The surface we are looking at lies on a glutaredoxin family protein from Vagococcus lutrae, where the start of the chain meets its final stretch. It combines loops, strands and a helix, and mixes glutamates with lysines and nonpolar side chains. The binder was an antibody Fv, with its heavy and light chains each numbered sequentially. Every structure and binding effect here was computed, not measured.

The target: MKIKLYTTDSICPKCKLTKRKLNDMQLNYLEIIATDEDKKLLKEKGFLEFPVIVLNDNWEESWSGYRVDKLNELKE

The starting antibody: VH: EVKLVESGGDLVKPGGSLKLSCAASGFELSNYYMSWVRQTPDKRLEWVATIKRSSGKTYYPDSVKGRFTISRDNAKNTLYLQMSSLKSEDTAMYYCARHRVTARGTIYYWGQGTTVTVSS VL: DIELTQSPSSLTVTAGEKVTMSCKSSQSLYNSDKKKNLLTWYQQKPGQPPKLLIYWASSRASGVPDRFTGSGSGRDFTLTISSVQAEDLAVYYCQNSLTNSLTFGAGTKLELK

Modelled complex:
């Protein structure tokens, strides 16, 4: 399973919480510090806050913010 | 774009065997729980097999256990259902199904189905 | 296995009316670790495969209009369509998503006058 985590180079408490949760669950992820082009794409997809999580390159199973309910589903 | 295309449905006699295929495109099968779900002529939906994404562990209801085998070929990105000792009650439309990752007991993508008819 | 009883078996309504249909489970579908009721609703239009509407009892899938509302907890669940439209003509199925043994209700058929 592929986990992409879009973050920002600004202070982002929800990004830190999400990374800590993923690390506690021993799940590998790719952190992408969003470029201006990434921010435009994320806004077009309807995401208005960081972090944005995308599973398996599937935007239909993506979310923004700190979602413990969704993070807990990632462990098999 | 995600697509699931089932094939291999046919008319078979009781006691016969049949192998269904589901060609997946737009995603890698090994990243998802995959299932076969059938719809009988009375329109009831019945789950018949699941394969987990990581472990490849398989699950079946008692009605098909020992007769049906779900498998996948990751190189071909294809899901299979091997059916044997077919009975008239196995007559149905068979759907290939991709589960959600979050809410994993929930199916998000369904194929168009392939029809299996078991009749003398 | 968990049994799901849907009622009514069919409904006939006028476009624009509110529709409510029931799914009752033989066991609680609440998962305390996830803090969710693990019930799923599907819509199946004539000649099409089922389509996901609602997961976790009340979460709308992507692209599902907000006139569709899932509610309930434990054993008792409701799907509500606030203002029925012509494209909502379908059979609606509930599914137990709590256990590895997935089970479906028999469906509620929605028709327009």

At the outset, heavy CDR-H3 lay across the target's Glu60, Glu61, Lys70 and Glu73. CDR-H1 met Met1 and Asn56, CDR-H2 met the terminal Glu76, and the light chain reached Asp69, Lys70 and Glu73. A script chose each mutation and applied it to the current lead, initially this design. From here on, antibody residues are marked heavy or light, and unmarked residues are the target's.

## Trial 1: heavy Y108W

We begin in CDR-H3 with heavy Y108W, replacing a tyrosine that lay against Glu60 and hydrogen-bonded to it. Upon this mutation, the complex was predicted to form about as readily as before, and the starting design stayed.

The tryptophan rested against Glu60 and Glu61 without that hydrogen bond, and heavy Asn31 lost its backbone bond to Asn56. Broader contact may have offset the lost bonds.

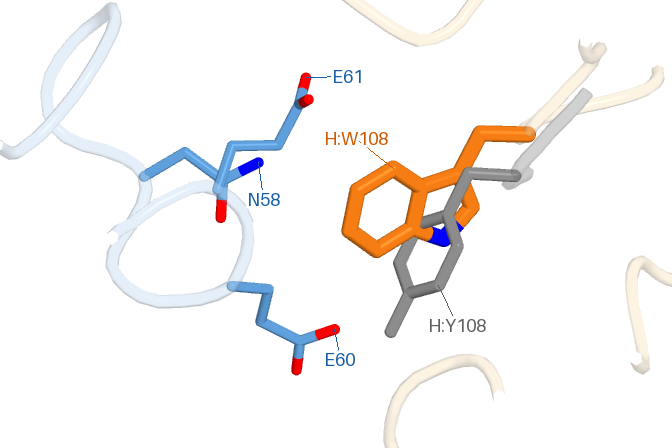
Heavy Y108W near Asn58, Glu60 and Glu61, with the old side chain gray, the new one orange and the target's residues blue. Each close-up shows one of several predicted models, with close polar atoms joined by dashes; a bond that most other predictions lack is treated as absent in the text.

## Trial 2: heavy K52N

In CDR-H2, heavy K52N replaced a lysine that leaned on Glu76. The prediction was essentially no change from the current lead, and the lysine stayed.

Asparagine touched Glu76 too. The lysine had formed no salt bridge there, so its charge was probably contributing little.

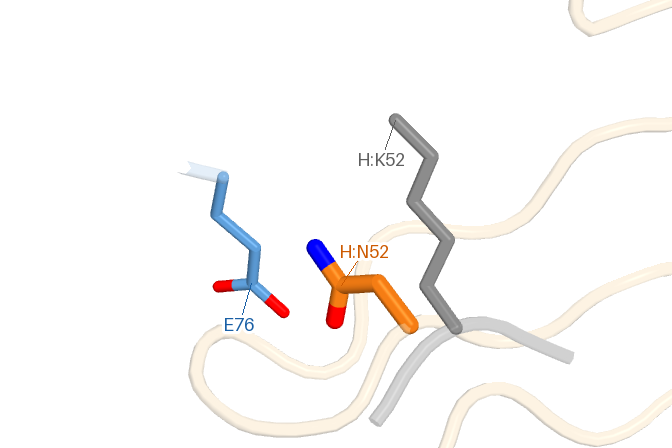
Heavy K52N beside Glu76.

## Trial 3: heavy E28K

Heavy E28K reversed the charge of a CDR-H1 residue with no steady target contact. This variant's modelled grip was neither appreciably tighter nor looser, so it was set aside.

The lysine found no lasting partner either. Even on a glutamate-rich target, positive charge apparently did little without an acid to pair with.

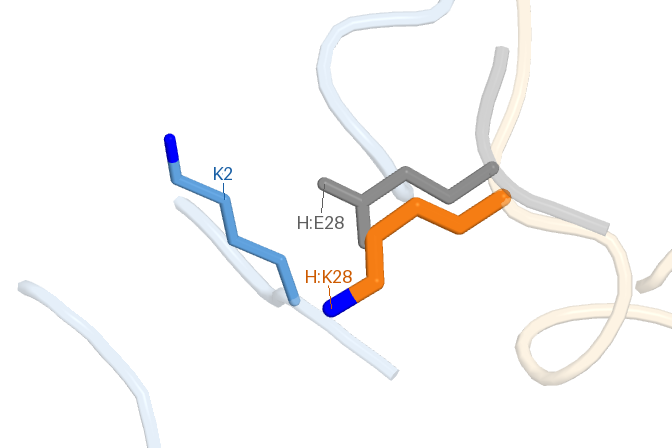
Heavy E28K with the target's Lys2.

## Trial 4: heavy R100K

Back in CDR-H3, heavy R100K replaced an arginine that lay against Glu61 and formed a salt bridge with it, while sitting near the like charge of Lys70. With this mutation, the complex was predicted to form more readily, and the variant became the current lead.

The lysine kept the salt bridge without the close approach to Lys70, which plausibly eased repulsion. The neighbours shifted too, and may have contributed. Heavy Ser55 gained a hydrogen bond to Glu76 and heavy Arg104 a salt bridge to Glu73, while heavy Thr102 and Ala103 lost their contacts with Glu73.

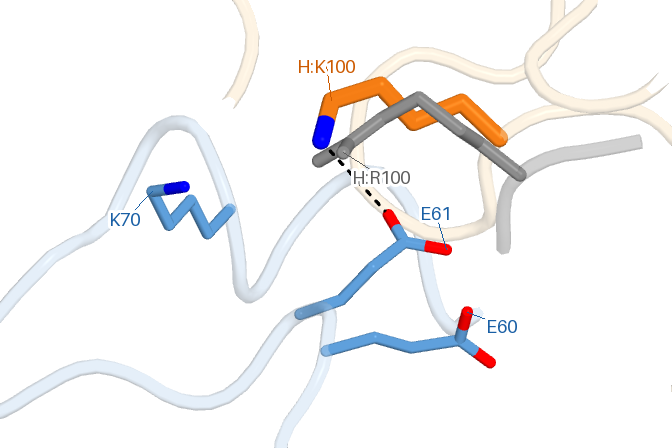
Heavy R100K among Glu60, Glu61 and Lys70.

## Trial 5: heavy K52R

Heavy K52R returned to the lysine resting on Glu76. In the model it came out roughly level with the current lead, and was not kept.

Arginine also touched Glu76 without a salt bridge, while elsewhere heavy Tyr108 regained a hydrogen bond to Glu60. Since lysine, asparagine and arginine fared alike, this position seemed to need no particular charge.

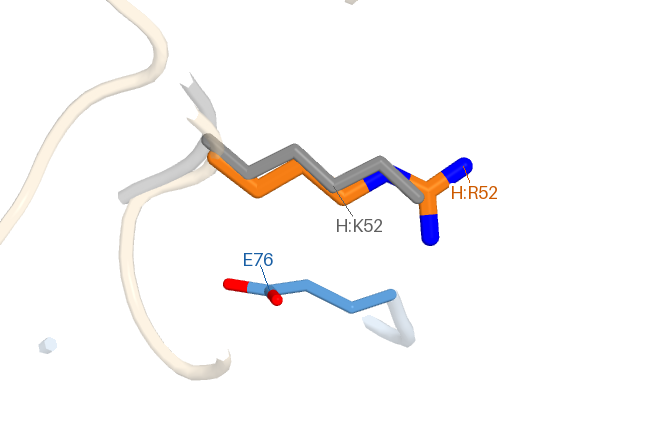
Heavy K52R next to Glu76.

## Trial 6: heavy Y32N

In CDR-H1, heavy Y32N replaced a tyrosine that sat against Asn56. The predicted grip on the target was looser than before, so the tyrosine remained.

Asparagine made no steady contact, and heavy Arg53 lost its backbone hydrogen bond to Glu76. The smaller side chain probably could not cover the surface the ring had covered.

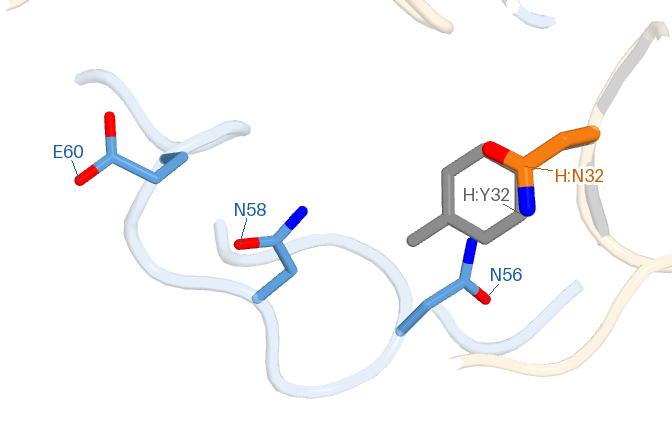
Heavy Y32N near Asn56, Asn58 and Glu60.

## Trial 7: heavy Y108W

Heavy Y108W came up again, now alongside heavy Lys100, with the tyrosine lying against Glu61. The complex was expected to form about as readily as the current lead's, and the mutation was dropped.

Tryptophan once more spanned Glu60 and Glu61. In both backgrounds, then, a larger ring seemed to offer these acids no net benefit.

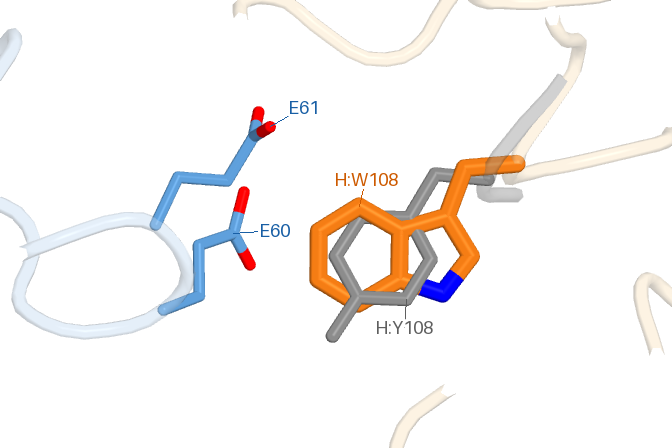
Heavy Y108W alongside Glu60 and Glu61.

## Trial 8: heavy T102L

Heavy T102L changed a CDR-H3 threonine that touched Trp63 and Lys70 and hydrogen-bonded to Glu61 through both backbone and side chain. The calculation showed an improvement on the current lead, and the leucine was carried forward with heavy Lys100.

Leucine kept the backbone bond and nestled against Leu55, Glu61, Trp63, Lys70 and Glu73. Filling this partly nonpolar hollow was probably worth more than the hydroxyl's hydrogen bond. Elsewhere, heavy Asn31 settled against Met1 and heavy Ala103 recovered its backbone bond to Glu73. Heavy Val101 stopped packing against Glu61, and heavy Arg104 lost its salt bridge and a backbone hydrogen bond with Glu73.

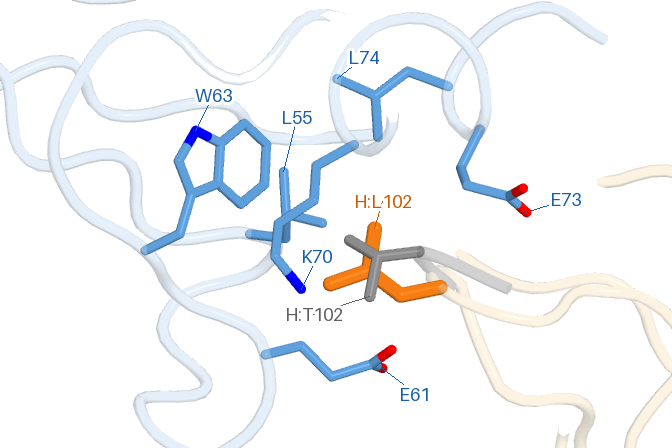
Heavy T102L amid Leu55, Glu61, Trp63, Lys70, Glu73 and Leu74.

## Trial 9: heavy V101K

Next door, heavy V101K replaced a valine that rested on Leu55 and bonded to Glu61 through its backbone. The modelled grip was far looser than before, and the mutation was discarded.

No reliable binding arrangement emerged, so I have no new contacts to describe. My inference is that a long, charged side chain was a poor fit for a snug spot against Leu55.

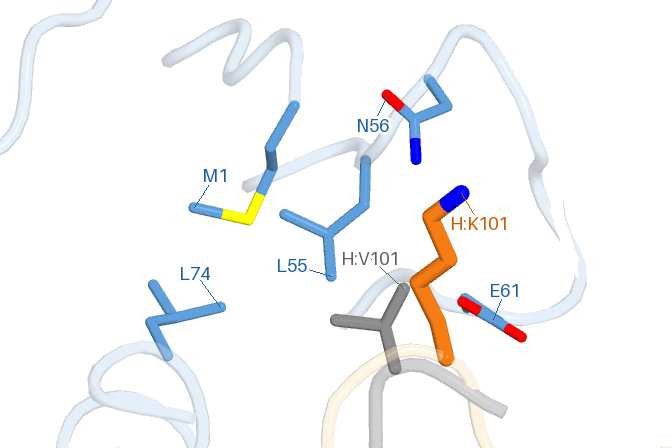
Heavy V101K with Met1, Leu55, Asn56, Glu61 and Leu74.

## Trial 10: heavy S54G

In CDR-H2, heavy S54G removed the side chain of a serine whose backbone hydrogen-bonded to Glu76. Upon this mutation, the complex was predicted to form less readily, and the serine stayed.

Glycine made no steady contact, and heavy Tyr33, Lys52 and Arg53 all lost touch with Glu76. Although glycine can make backbone bonds, its flexibility may have unsettled the loop cradling the end of the target.

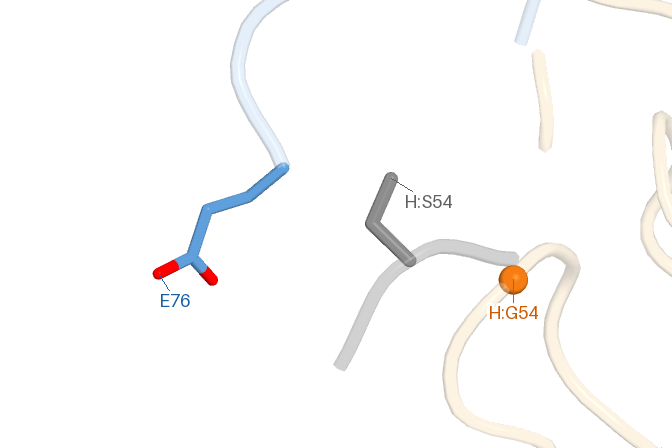
Heavy S54G near Glu76.

## Trial 11: heavy Y32S

Heavy Y32S revisited the tyrosine lying against Asn56. The computed result was a step back from the current lead, which was retained.

Serine only grazed Asn56. Both small polar replacements had now fallen short, suggesting that the ring's bulk and reach mattered here.

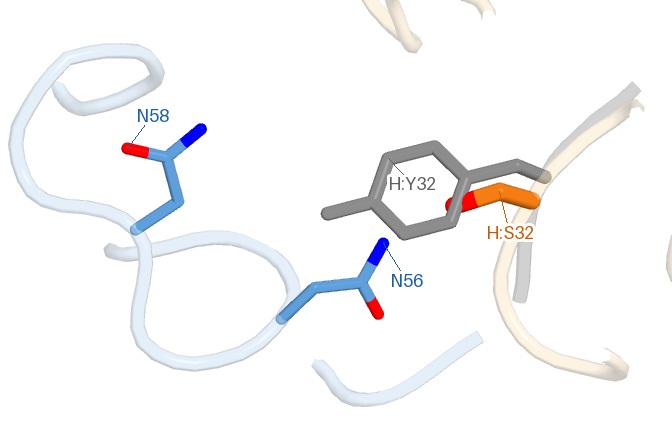
Heavy Y32S near Asn56 and Asn58.

## Trial 12: heavy Y108R

Heavy Y108R replaced the CDR-H3 tyrosine, which in the current lead hydrogen-bonded to Glu60. This variant's predicted grip was tighter than before, and the arginine joined heavy Lys100 and Leu102 in the current lead.

It formed a salt bridge with Glu60, and light Ser62 came to rest against the same glutamate. Since tryptophan had made no real difference, complementary charge was a likelier explanation than size.

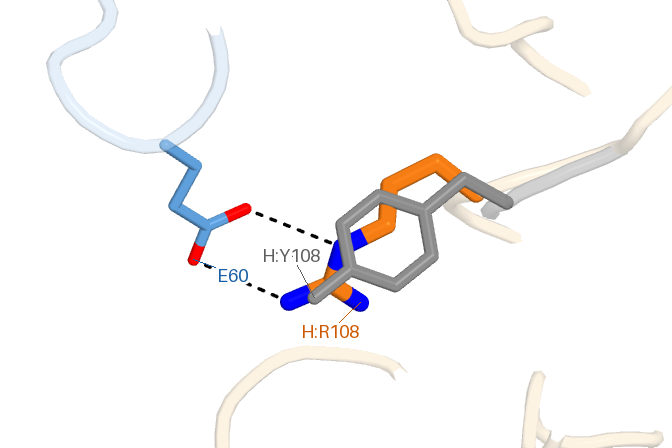
Heavy Y108R beside Glu60.

## Trial 13: heavy V101I

Heavy V101I added a carbon to the valine, which now touched Met1 as well as Leu55 and still made its backbone bond to Glu61. The complex was expected to form less readily, so the valine remained.

Isoleucine preserved those contacts and also pressed against Glu61, but heavy Asn31 no longer packed against Met1. The contacts alone do not clearly explain the decline. Taken with the lysine result, it hinted at little room for anything larger than valine.

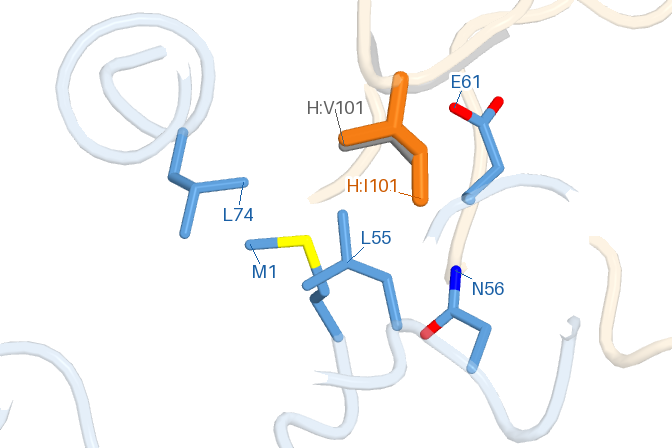
Heavy V101I among Met1, Leu55, Asn56, Glu61 and Leu74.

## Trial 14: light K35G

Over in CDR-L1, light K35G removed a lysine with no steady target contact. Predicted binding was about unchanged from the current lead, and the mutation was not adopted.

Glycine made no lasting contact either, although light Trp56 moved against Glu73. This position probably lay too far from the target to matter much.

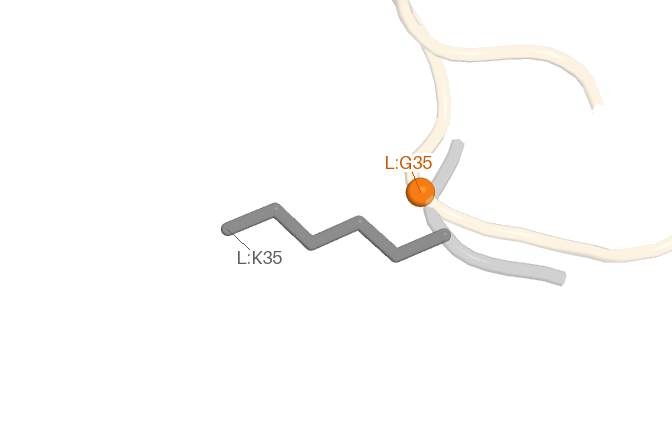
Light K35G, with no target residue close enough to be drawn.

## Trial 15: light W56R

In CDR-L2, light W56R replaced a tryptophan that only brushed Glu73 in the current lead. The modelled grip on the target was tighter than before, and the arginine was kept.

It formed a salt bridge with Glu73. As at heavy position 108, an aromatic ring beside an acid had given way to an opposite charge, which probably accounted for the gain.

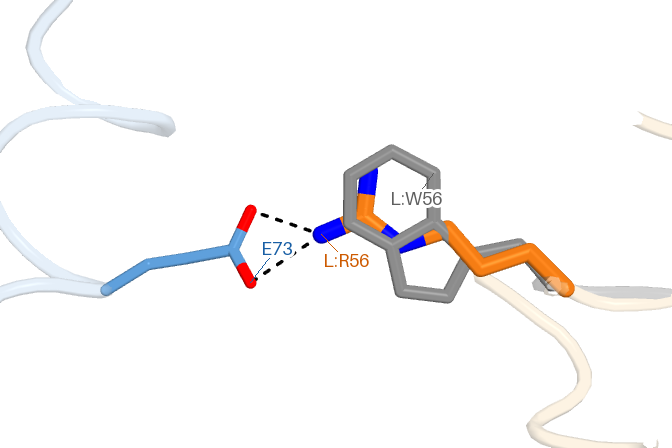
Light W56R beside Glu73.

## The design and its target

That variant was the best overall, combining heavy R100K/T102L/Y108R with light W56R. It was predicted to bind far better than the starting antibody, with a confidently modelled interface.

Its sequences: VH: EVKLVESGGDLVKPGGSLKLSCAASGFELSNYYMSWVRQTPDKRLEWVATIKRSSGKTYYPDSVKGRFTISRDNAKNTLYLQMSSLKSEDTAMYYCARHKVLARGTIRYWGQGTTVTVSS VL: DIELTQSPSSLTVTAGEKVTMSCKSSQSLYNSDKKKNLLTWYQQKPGQPPKLLIYRASSRASGVPDRFTGSGSGRDFTLTISSVQAEDLAVYYCQNSLTNSLTFGAGTKLELK

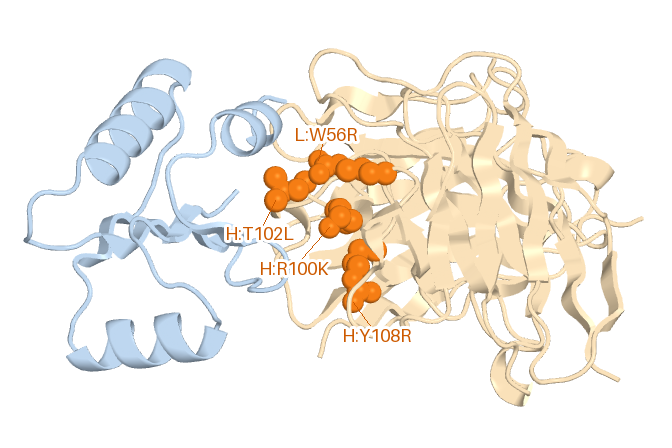
The whole final complex, with the target pale blue, the binder pale orange and the side chains that differ from the start as orange spheres.

So what did this target want? The predictions favored positive side chains paired directly with its glutamates: heavy Arg108 with Glu60, light Arg56 with Glu73, and heavy Lys100 with Glu61, where lysine appeared to avoid Lys70 better than arginine did. Changing the charge at heavy 28, heavy 52 or light 35, where no salt bridge formed, made little difference.

At the centre, they favored closely fitted nonpolar side chains: valine at heavy 101 against Leu55, and leucine at heavy 102 against Leu55 and Trp63, both with backbone bonds to Glu61. Around these, they favored keeping heavy Tyr32 over Asn56 and heavy Ser54 in the loop holding Glu76. They argued against small polar residues at heavy 32, glycine at heavy 54, and larger side chains at heavy 101, above all a charged one such as lysine.